Interviewer: The target is the bacterial restriction endonuclease fold toxin 9, with this sequence: MEIRWLIFYVIEPFKSGSILNYQIHKYIIRSKTYTKSSLKLGRQMHKQYMAHLHNPTKGRYKEYNEIPGIRPDFVDFNTGTIYELKPYNPRAIAQGKRQLKKYKRIFEQERGGKWKTVLHVY

The starting binder is this nanobody: QVQLQESGGGLVQAGGSLRLSCAVSGITSSIGPMYWYRQAPGKQRELVAIIFGGGGTNYADSAKGRFTISRDNTKNTVYLQMDNLKPEDTAVYYCNAFANPTSYWGQGTQVTVSS

Predicted complex (target, then binder):
Amino acid sequence: MEIRWLIFYVIEPFKSGSILNYQIHKYIIRSKTYTKSSLKLGRQMHKQYMAHLHNPTKGRYKEYNEIPGIRPDFVDFNTGTIYELKPYNPRAIAQGKRQLKKYKRIFEQERGGKWKTVLHVY
Amino acid sequence: QVQLQESGGGLVQAGGSLRLSCAVSGITSSIGPMYWYRQAPGKQRELVAIIFGGGGTNYADSAKGRFTISRDNTKNTVYLQMDNLKPEDTAVYYCNAFANPTSYWGQGTQVTVSS
Repeated sequence: MEIRWLIFYVIEPFKSGSILNYQIHKYIIRSKTYTKSSLKLGRQMHKQYMAHLHNPTKGRYKEYNEIPGIRPDFVDFNTGTIYELKPYNPRAIAQGKRQLKKYKRIFEQERGGKWKTVLHVY
Repeated sequence: QVQLQESGGGLVQAGGSLRLSCAVSGITSSIGPMYWYRQAPGKQRELVAIIFGGGGTNYADSAKGRFTISRDNTKNTVYLQMDNLKPEDTAVYYCNAFANPTSYWGQGTQVTVSS
């Protein structure tokens, strides 16, 4: 497997003071094959995704389901950030960007303010 | 049993300042975003400012540069410092606190700005 550098980007980054963790999708360097979309692998990856950060008493929610019609993979009310996980392939990445744009619009309508979005890949 | 108590409203001349406060009590869970809204007579309620639990803020265009939202998480209290007030800022100002999944509203405090 030959290593090649890839650049990813956060779909709709927002200011939260200085941009400290901006780099997750800004500059990720890998040289591997795309991840095929798979129900089995997808369920495995989503089960673990940010699970250790789930803490409603701290305003952090895995698989947030309080808004009808959407279920973001993770929401952090302390930072106003919506997260989604997709396999690393062009079609899934495009779908993830579209989903996050929809979630941002709905959260801004339902909760007010400007919300940030982050796309993670596996 | 959840209570939001707004204070600091009143009558002020144009160009003046007011500081609104809103204390939240009776909530046992974490409060996320806190908000100030306002509603002028015959108008729809509009968002003025939001402050997230981590301190990030957003402002309506009408408030930018004149109003400052802040919070004290140890007191579950949100503030709105309003400077350079204009007659068009006259409204009932409402505090809102979001503690997932519920939003809680205060009764409002009247702000009246005379010319």

Designer: Every structure and effect on binding here comes from computation, not experiment.

Interviewer: Numbering each chain sequentially, is binding tighter or looser after the binder replacements S30W and F98E?

Designer: Looser, by prediction. In the parent, S30 rests against target T57 and K58, and F98 against target F77 and R111. The variant cannot be placed reliably. Glutamate could in principle pair with arginine, but it gives up a ring that probably suits F77, and the bulky tryptophan may also interfere.

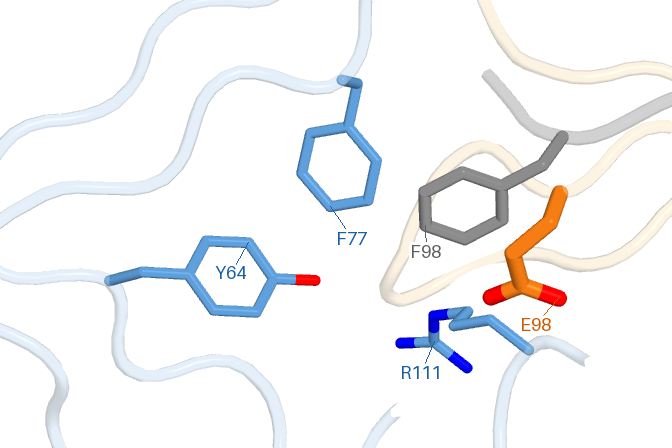
F98E overlaid on the parent's pose, with the old side chain gray, the new one orange, and target Y64, F77 and R111 blue. In every panel, a dashed line is a polar contact in that particular model; the description keeps to bonds found in a majority of the models.

Interviewer: Is binding gained or reduced with S30Y and N100V?

Designer: Predicted binding is reduced. The parent's N100 lies against target Y61 and Y64 and hydrogen-bonds to both. The new contacts are uncertain, but valine's side chain cannot form such bonds. That may be the cost, or it may be the larger residue beside target T57 and K58.

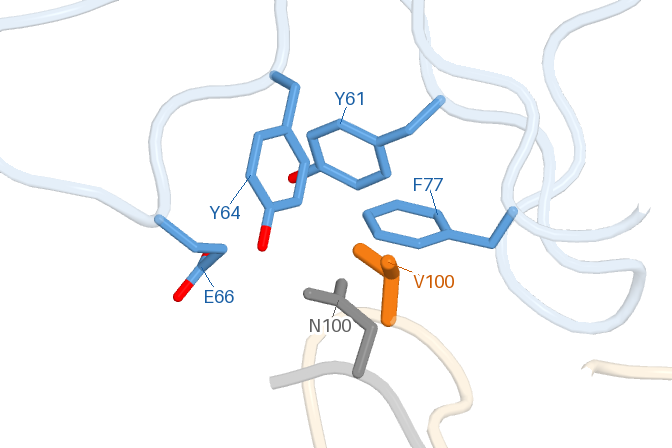
N100V with target Y61, Y64, E66 and F77.

Interviewer: Could you help me understand how F52L with N58Y affects recognition of the target?

Designer: Recognition is expected to suffer. Binder F52 sits against target G80 and W115, while binder N58 touches target G113 and K114 and hydrogen-bonds to the K114 backbone. No dependable pose emerges, so I can only infer that the flat ring, the small amide or both are missed.

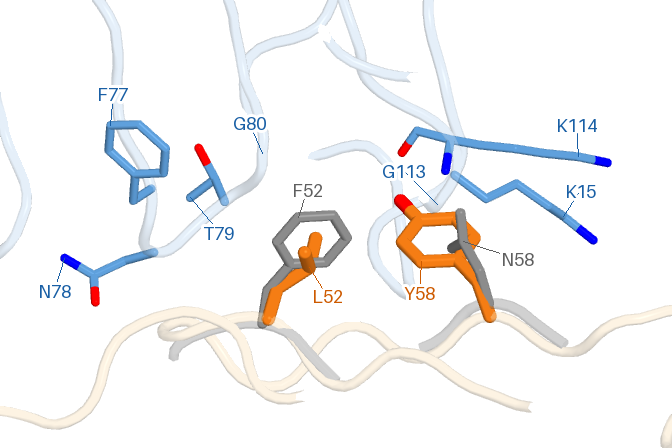
F52L and N58Y overlaid on the parent's pose, with target G80, G113 and K114.

Interviewer: Is S30V with P101Y favourable or unfavourable for binding?

Designer: Unfavourable, as modelled. In the parent, S30 meets target T57 and K58, and P101 meets target E66; where their replacements sit is unclear. Proline restrains the backbone, so losing it may loosen the binder's CDR3 loop, though valine could share the blame.

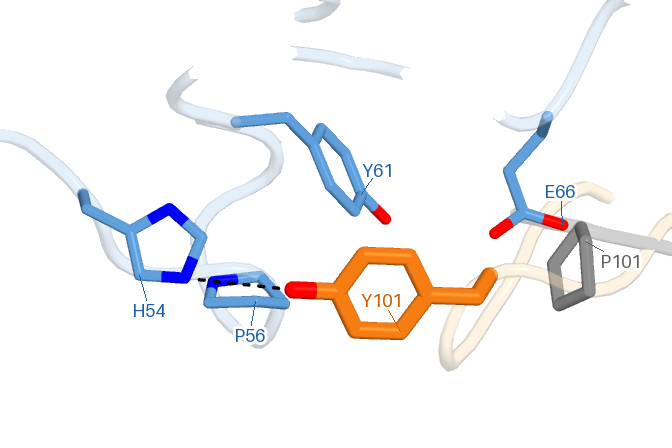
P101Y with target H54, P56, Y61 and E66.

Interviewer: After S30K and N58R, does the binder hold the target more or less avidly?

Designer: Less avidly, the prediction suggests. Binder S30 contacts target K58, and binder N58 contacts target K114, so each replacement brings positive charge near a lysine. Repulsion is plausible, although there is no trustworthy structure to show it.

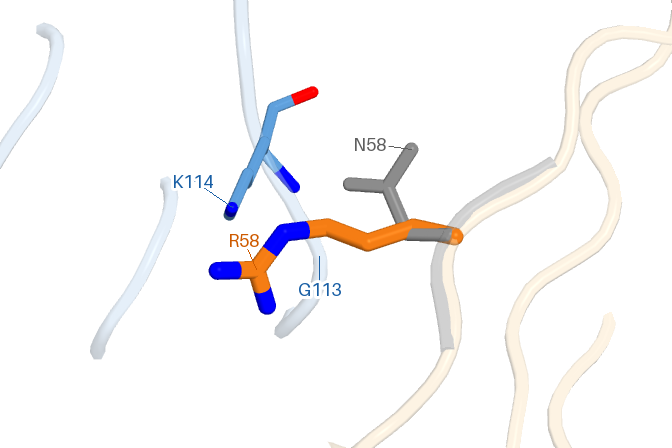
N58R overlaid on the parent's pose, with target G113 and K114.

Interviewer: Is N100G with P101G an upgrade over the parent?

Designer: No, it's a predicted downgrade. The glycines remove the binder side chains that meet target Y61, Y64 and E66, and the variant's position is unresolved. They probably also make CDR3 more flexible and costlier to hold in one shape.

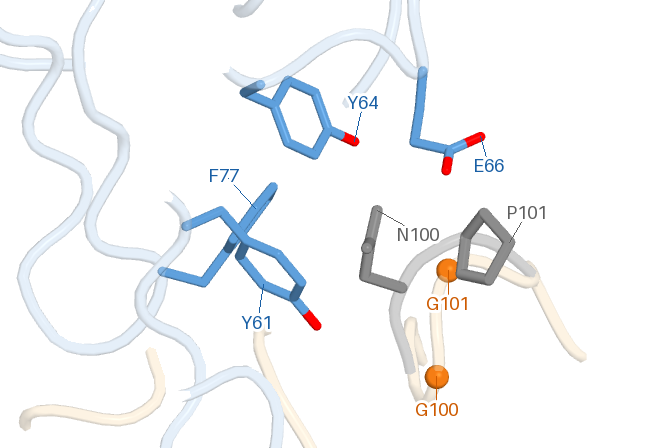
N100G and P101G overlaid on the parent's pose, with target Y61, Y64, E66 and F77.

Interviewer: Tighter or looser after G32N and N100G?

Designer: Looser, as computed. Binder G32 only grazes target F77, and asparagine offers more surface there, but glycine at 100 gives up the amide that bonds to target Y61 and Y64. That loss may dominate, though the pose is uncertain and this pair cannot separate the effects.

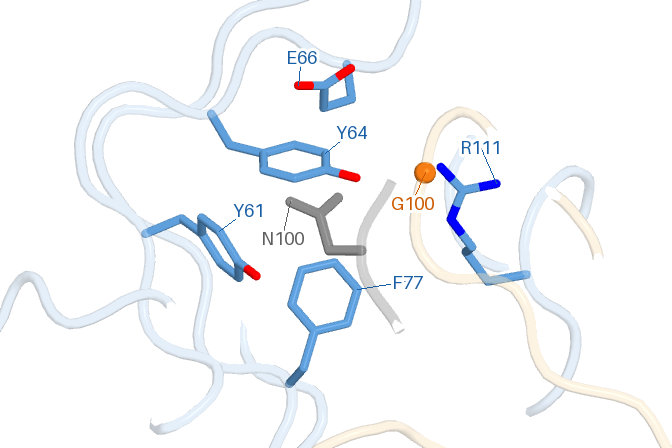
N100G overlaid on the parent's pose, with target Y61, Y64, E66, F77 and R111.

Interviewer: I wonder what F52Y and G53S do to recognition.

Designer: It suffers in the prediction. Tyrosine adds a hydroxyl to the binder ring lying against target G80 and W115, and serine adds a side chain where binder G53 skims target F77 and N78. This stretch of CDR2 may have little spare room, but no clear pose confirms that.

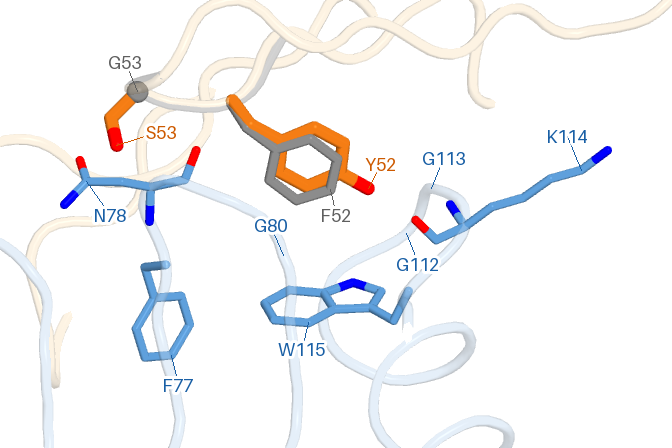
F52Y and G53S overlaid on the parent's pose, with target F77, N78, G80 and W115.

Interviewer: State whether G32N with P33L is favourable or unfavourable.

Designer: Favourable, by a large predicted margin. In the binder's CDR1, N32 now rests on target F77, which glycine hardly reached. L33 keeps proline's contact with F77 and extends to target R111. Fuller coverage of that ring and the arginine's hydrocarbon stem probably outweighs the contacts lost between binder S30 and target K58, and binder Y35 and target G112. Neither replacement can take sole credit, and this variant becomes the parent.

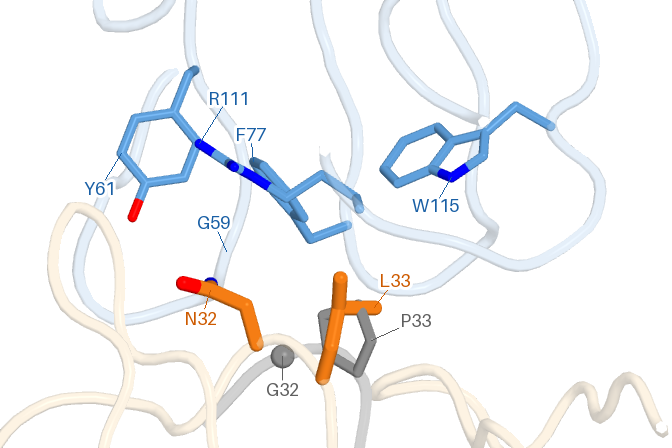
P33L and G32N with target G59, Y61, F77, R111 and W115.

Interviewer: Is binding gained or reduced with Y35F and G53A?

Designer: Greatly reduced, according to the prediction. Binder Y35 leans on target R111 and hydrogen-bonds to its backbone, and phenylalanine lacks the hydroxyl for that bond. Alanine may also crowd the approach to target F77 and N78. With no reliable placement, both explanations remain inferences.

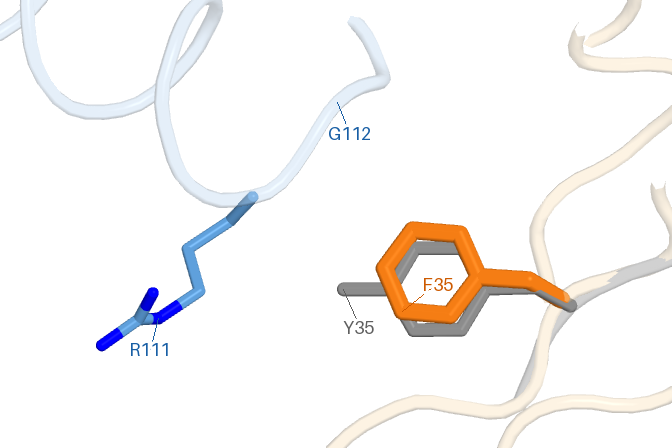
Y35F overlaid on the parent's pose, with target R111 and G112.

Interviewer: After N32V and F98W, does it bind more or less avidly?

Designer: Less avidly, as modelled. Binder V32 still touches target F77, binder W98 keeps the contacts with target F77 and R111, and binder I50 even gains one with target G112. The contacts don't explain the decline.

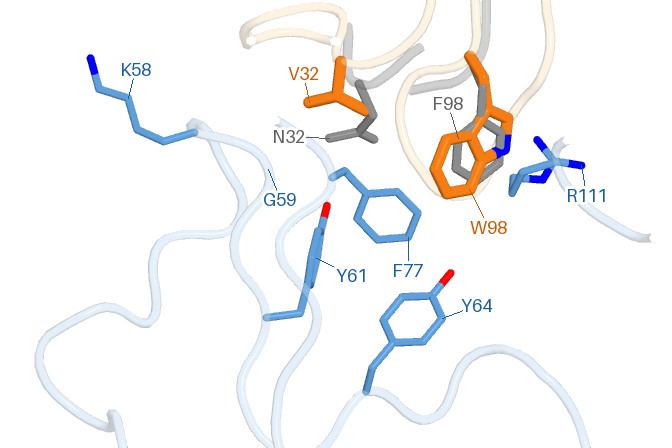
F98W and N32V with target Y61, Y64, F77 and R111.

Interviewer: Is G53S with N100G an upgrade over the parent?

Designer: No, it's expected to be a steep downgrade. The parent's N100 lies against target Y61 and Y64, hydrogen-bonding to Y64, and glycine has no side chain to do either. Serine adds bulk beside target F77 and N78. The new arrangement is uncertain, and either replacement could be responsible.

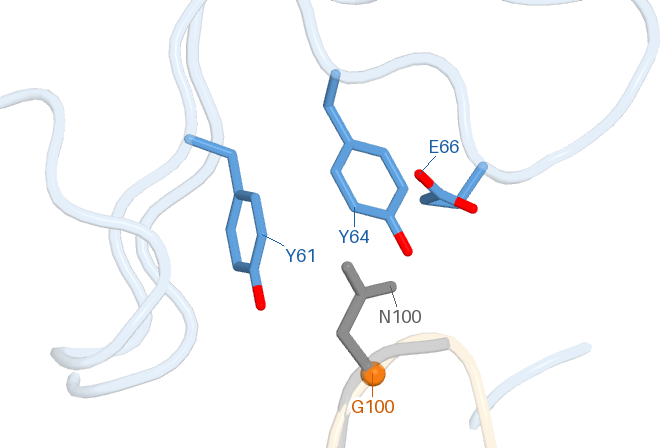
N100G with target Y61, Y64 and E66.

Interviewer: Tighter or looser after N32W and N100M?

Designer: Much looser, by prediction, and without a well-defined pose. Tryptophan may be too large for the place binder N32 occupies against target F77. Methionine could still lie against target Y61 and Y64, but is a poor substitute for a hydrogen-bonding amide.

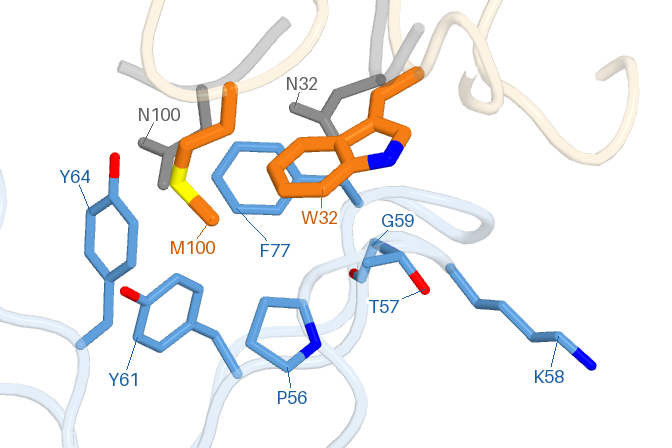
N32W and N100M with target G59, Y61, Y64 and F77.

Interviewer: Is binding gained or reduced with T102R and S103D?

Designer: Predicted binding is gained. Neither T102 nor S103 of the parent touches the target consistently. R102 doesn't either, but D103 forms a salt bridge with target R111. That charge pairing is the likeliest explanation, although an indirect contribution from R102 cannot be excluded. Both replacements carry forward into the new parent.

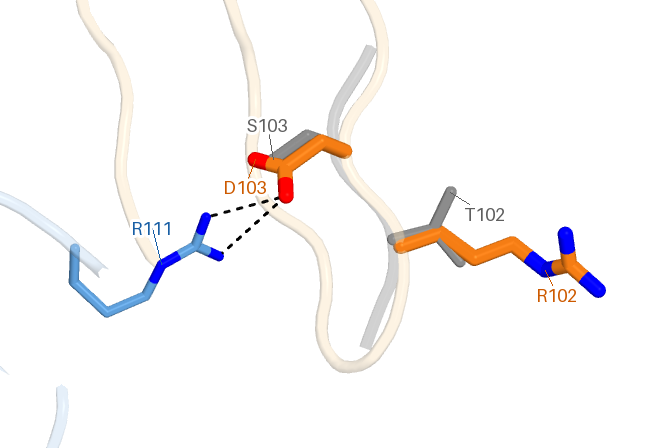
S103D and T102R with target R111.

Interviewer: Help me understand the effect of P101K and D103N on recognition.

Designer: Modelled recognition suffers badly. Binder K101 keeps proline's contact with target E66 and adds a salt bridge to it, and binder N32 gains a hydrogen bond to target Y61. However, the neutral N103 loses the bridge to target R111, and binder N100 loses its packing against target Y61 and Y64 and its bond to Y64. Removing proline may reshape the loop, so that the new bridge comes at the expense of its neighbours.

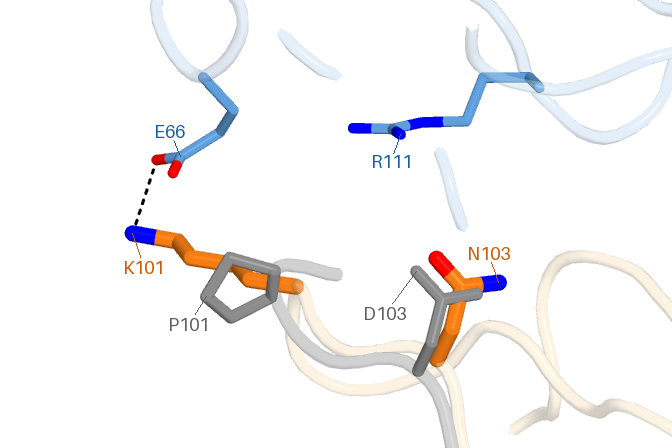
P101K and D103N with target E66 and R111.

Interviewer: Is F52I with N58D favourable or unfavourable?

Designer: Strongly unfavourable, as computed. Isoleucine removes the binder ring beside target G80 and W115. Aspartate might seem suited to target K114, but the parent's N58 bonds to that residue's backbone, and a carboxylate cannot donate a hydrogen bond as an amide can. Either loss could matter; the variant's own contacts are unresolved.

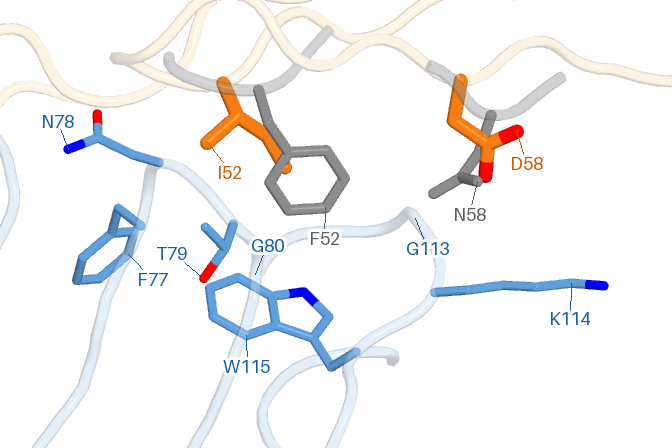
F52I and N58D with target G80, G113, K114 and W115.

Interviewer: After N32S and F98L, is the target bound more or less avidly?

Designer: Far less avidly, the prediction indicates. Binder S32 still meets target F77, and binder L98 still meets target F77 and R111. Yet R111 loses both its packing with binder L33 and its salt bridge with binder D103. The parent's F98 ring may help position that arginine, though serine's part is not isolated.

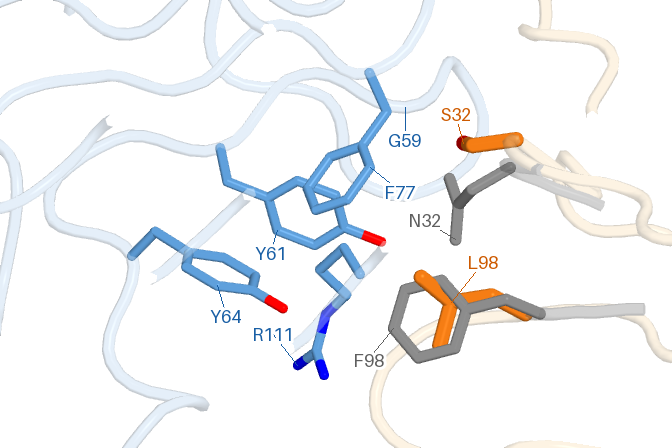
F98L and N32S with target G59, Y61, Y64, F77 and R111.

Interviewer: Which design is best overall?

Designer: The one carrying G32N, P33L, T102R and S103D, which has a confidently modelled interface and is predicted to bind far better than the start. Its sequence is: QVQLQESGGGLVQAGGSLRLSCAVSGITSSINLMYWYRQAPGKQRELVAIIFGGGGTNYADSAKGRFTISRDNTKNTVYLQMDNLKPEDTAVYYCNAFANPRDYWGQGTQVTVSS

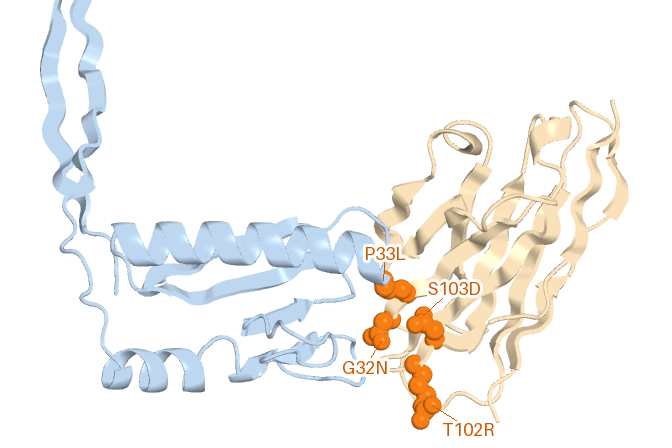
The whole final complex, with the target pale blue, the binder pale orange and the side chains that differ from the start as orange spheres.

Interviewer: What does this target want from a binder?

Designer: The predictions favour close coverage of target F77 and R111. On the binder, that means a modest amide at 32, leucine at 33, phenylalanine at 98, tyrosine at 35 to bond to the arginine's backbone, and aspartate at 103 to pair with its charge.

In the binder's CDR2, they favour F52 against target G80 and W115, a neutral amide at 58 for the backbone of target K114, and glycines at 53 and 54, whose backbones bond to those of target F77 and N78 in the final model. In CDR3, they favour N100 against target Y61 and Y64, followed by a rigid proline beside target E66.

Because the replacements come in pairs, each preference is an inference. Still, the predictions argue against enlarging binder S30 or G53, exchanging the aromatic residues at 35, 52 and 98, giving up the amides at 58 and 100, or adding a salt bridge at the cost of the contacts around it.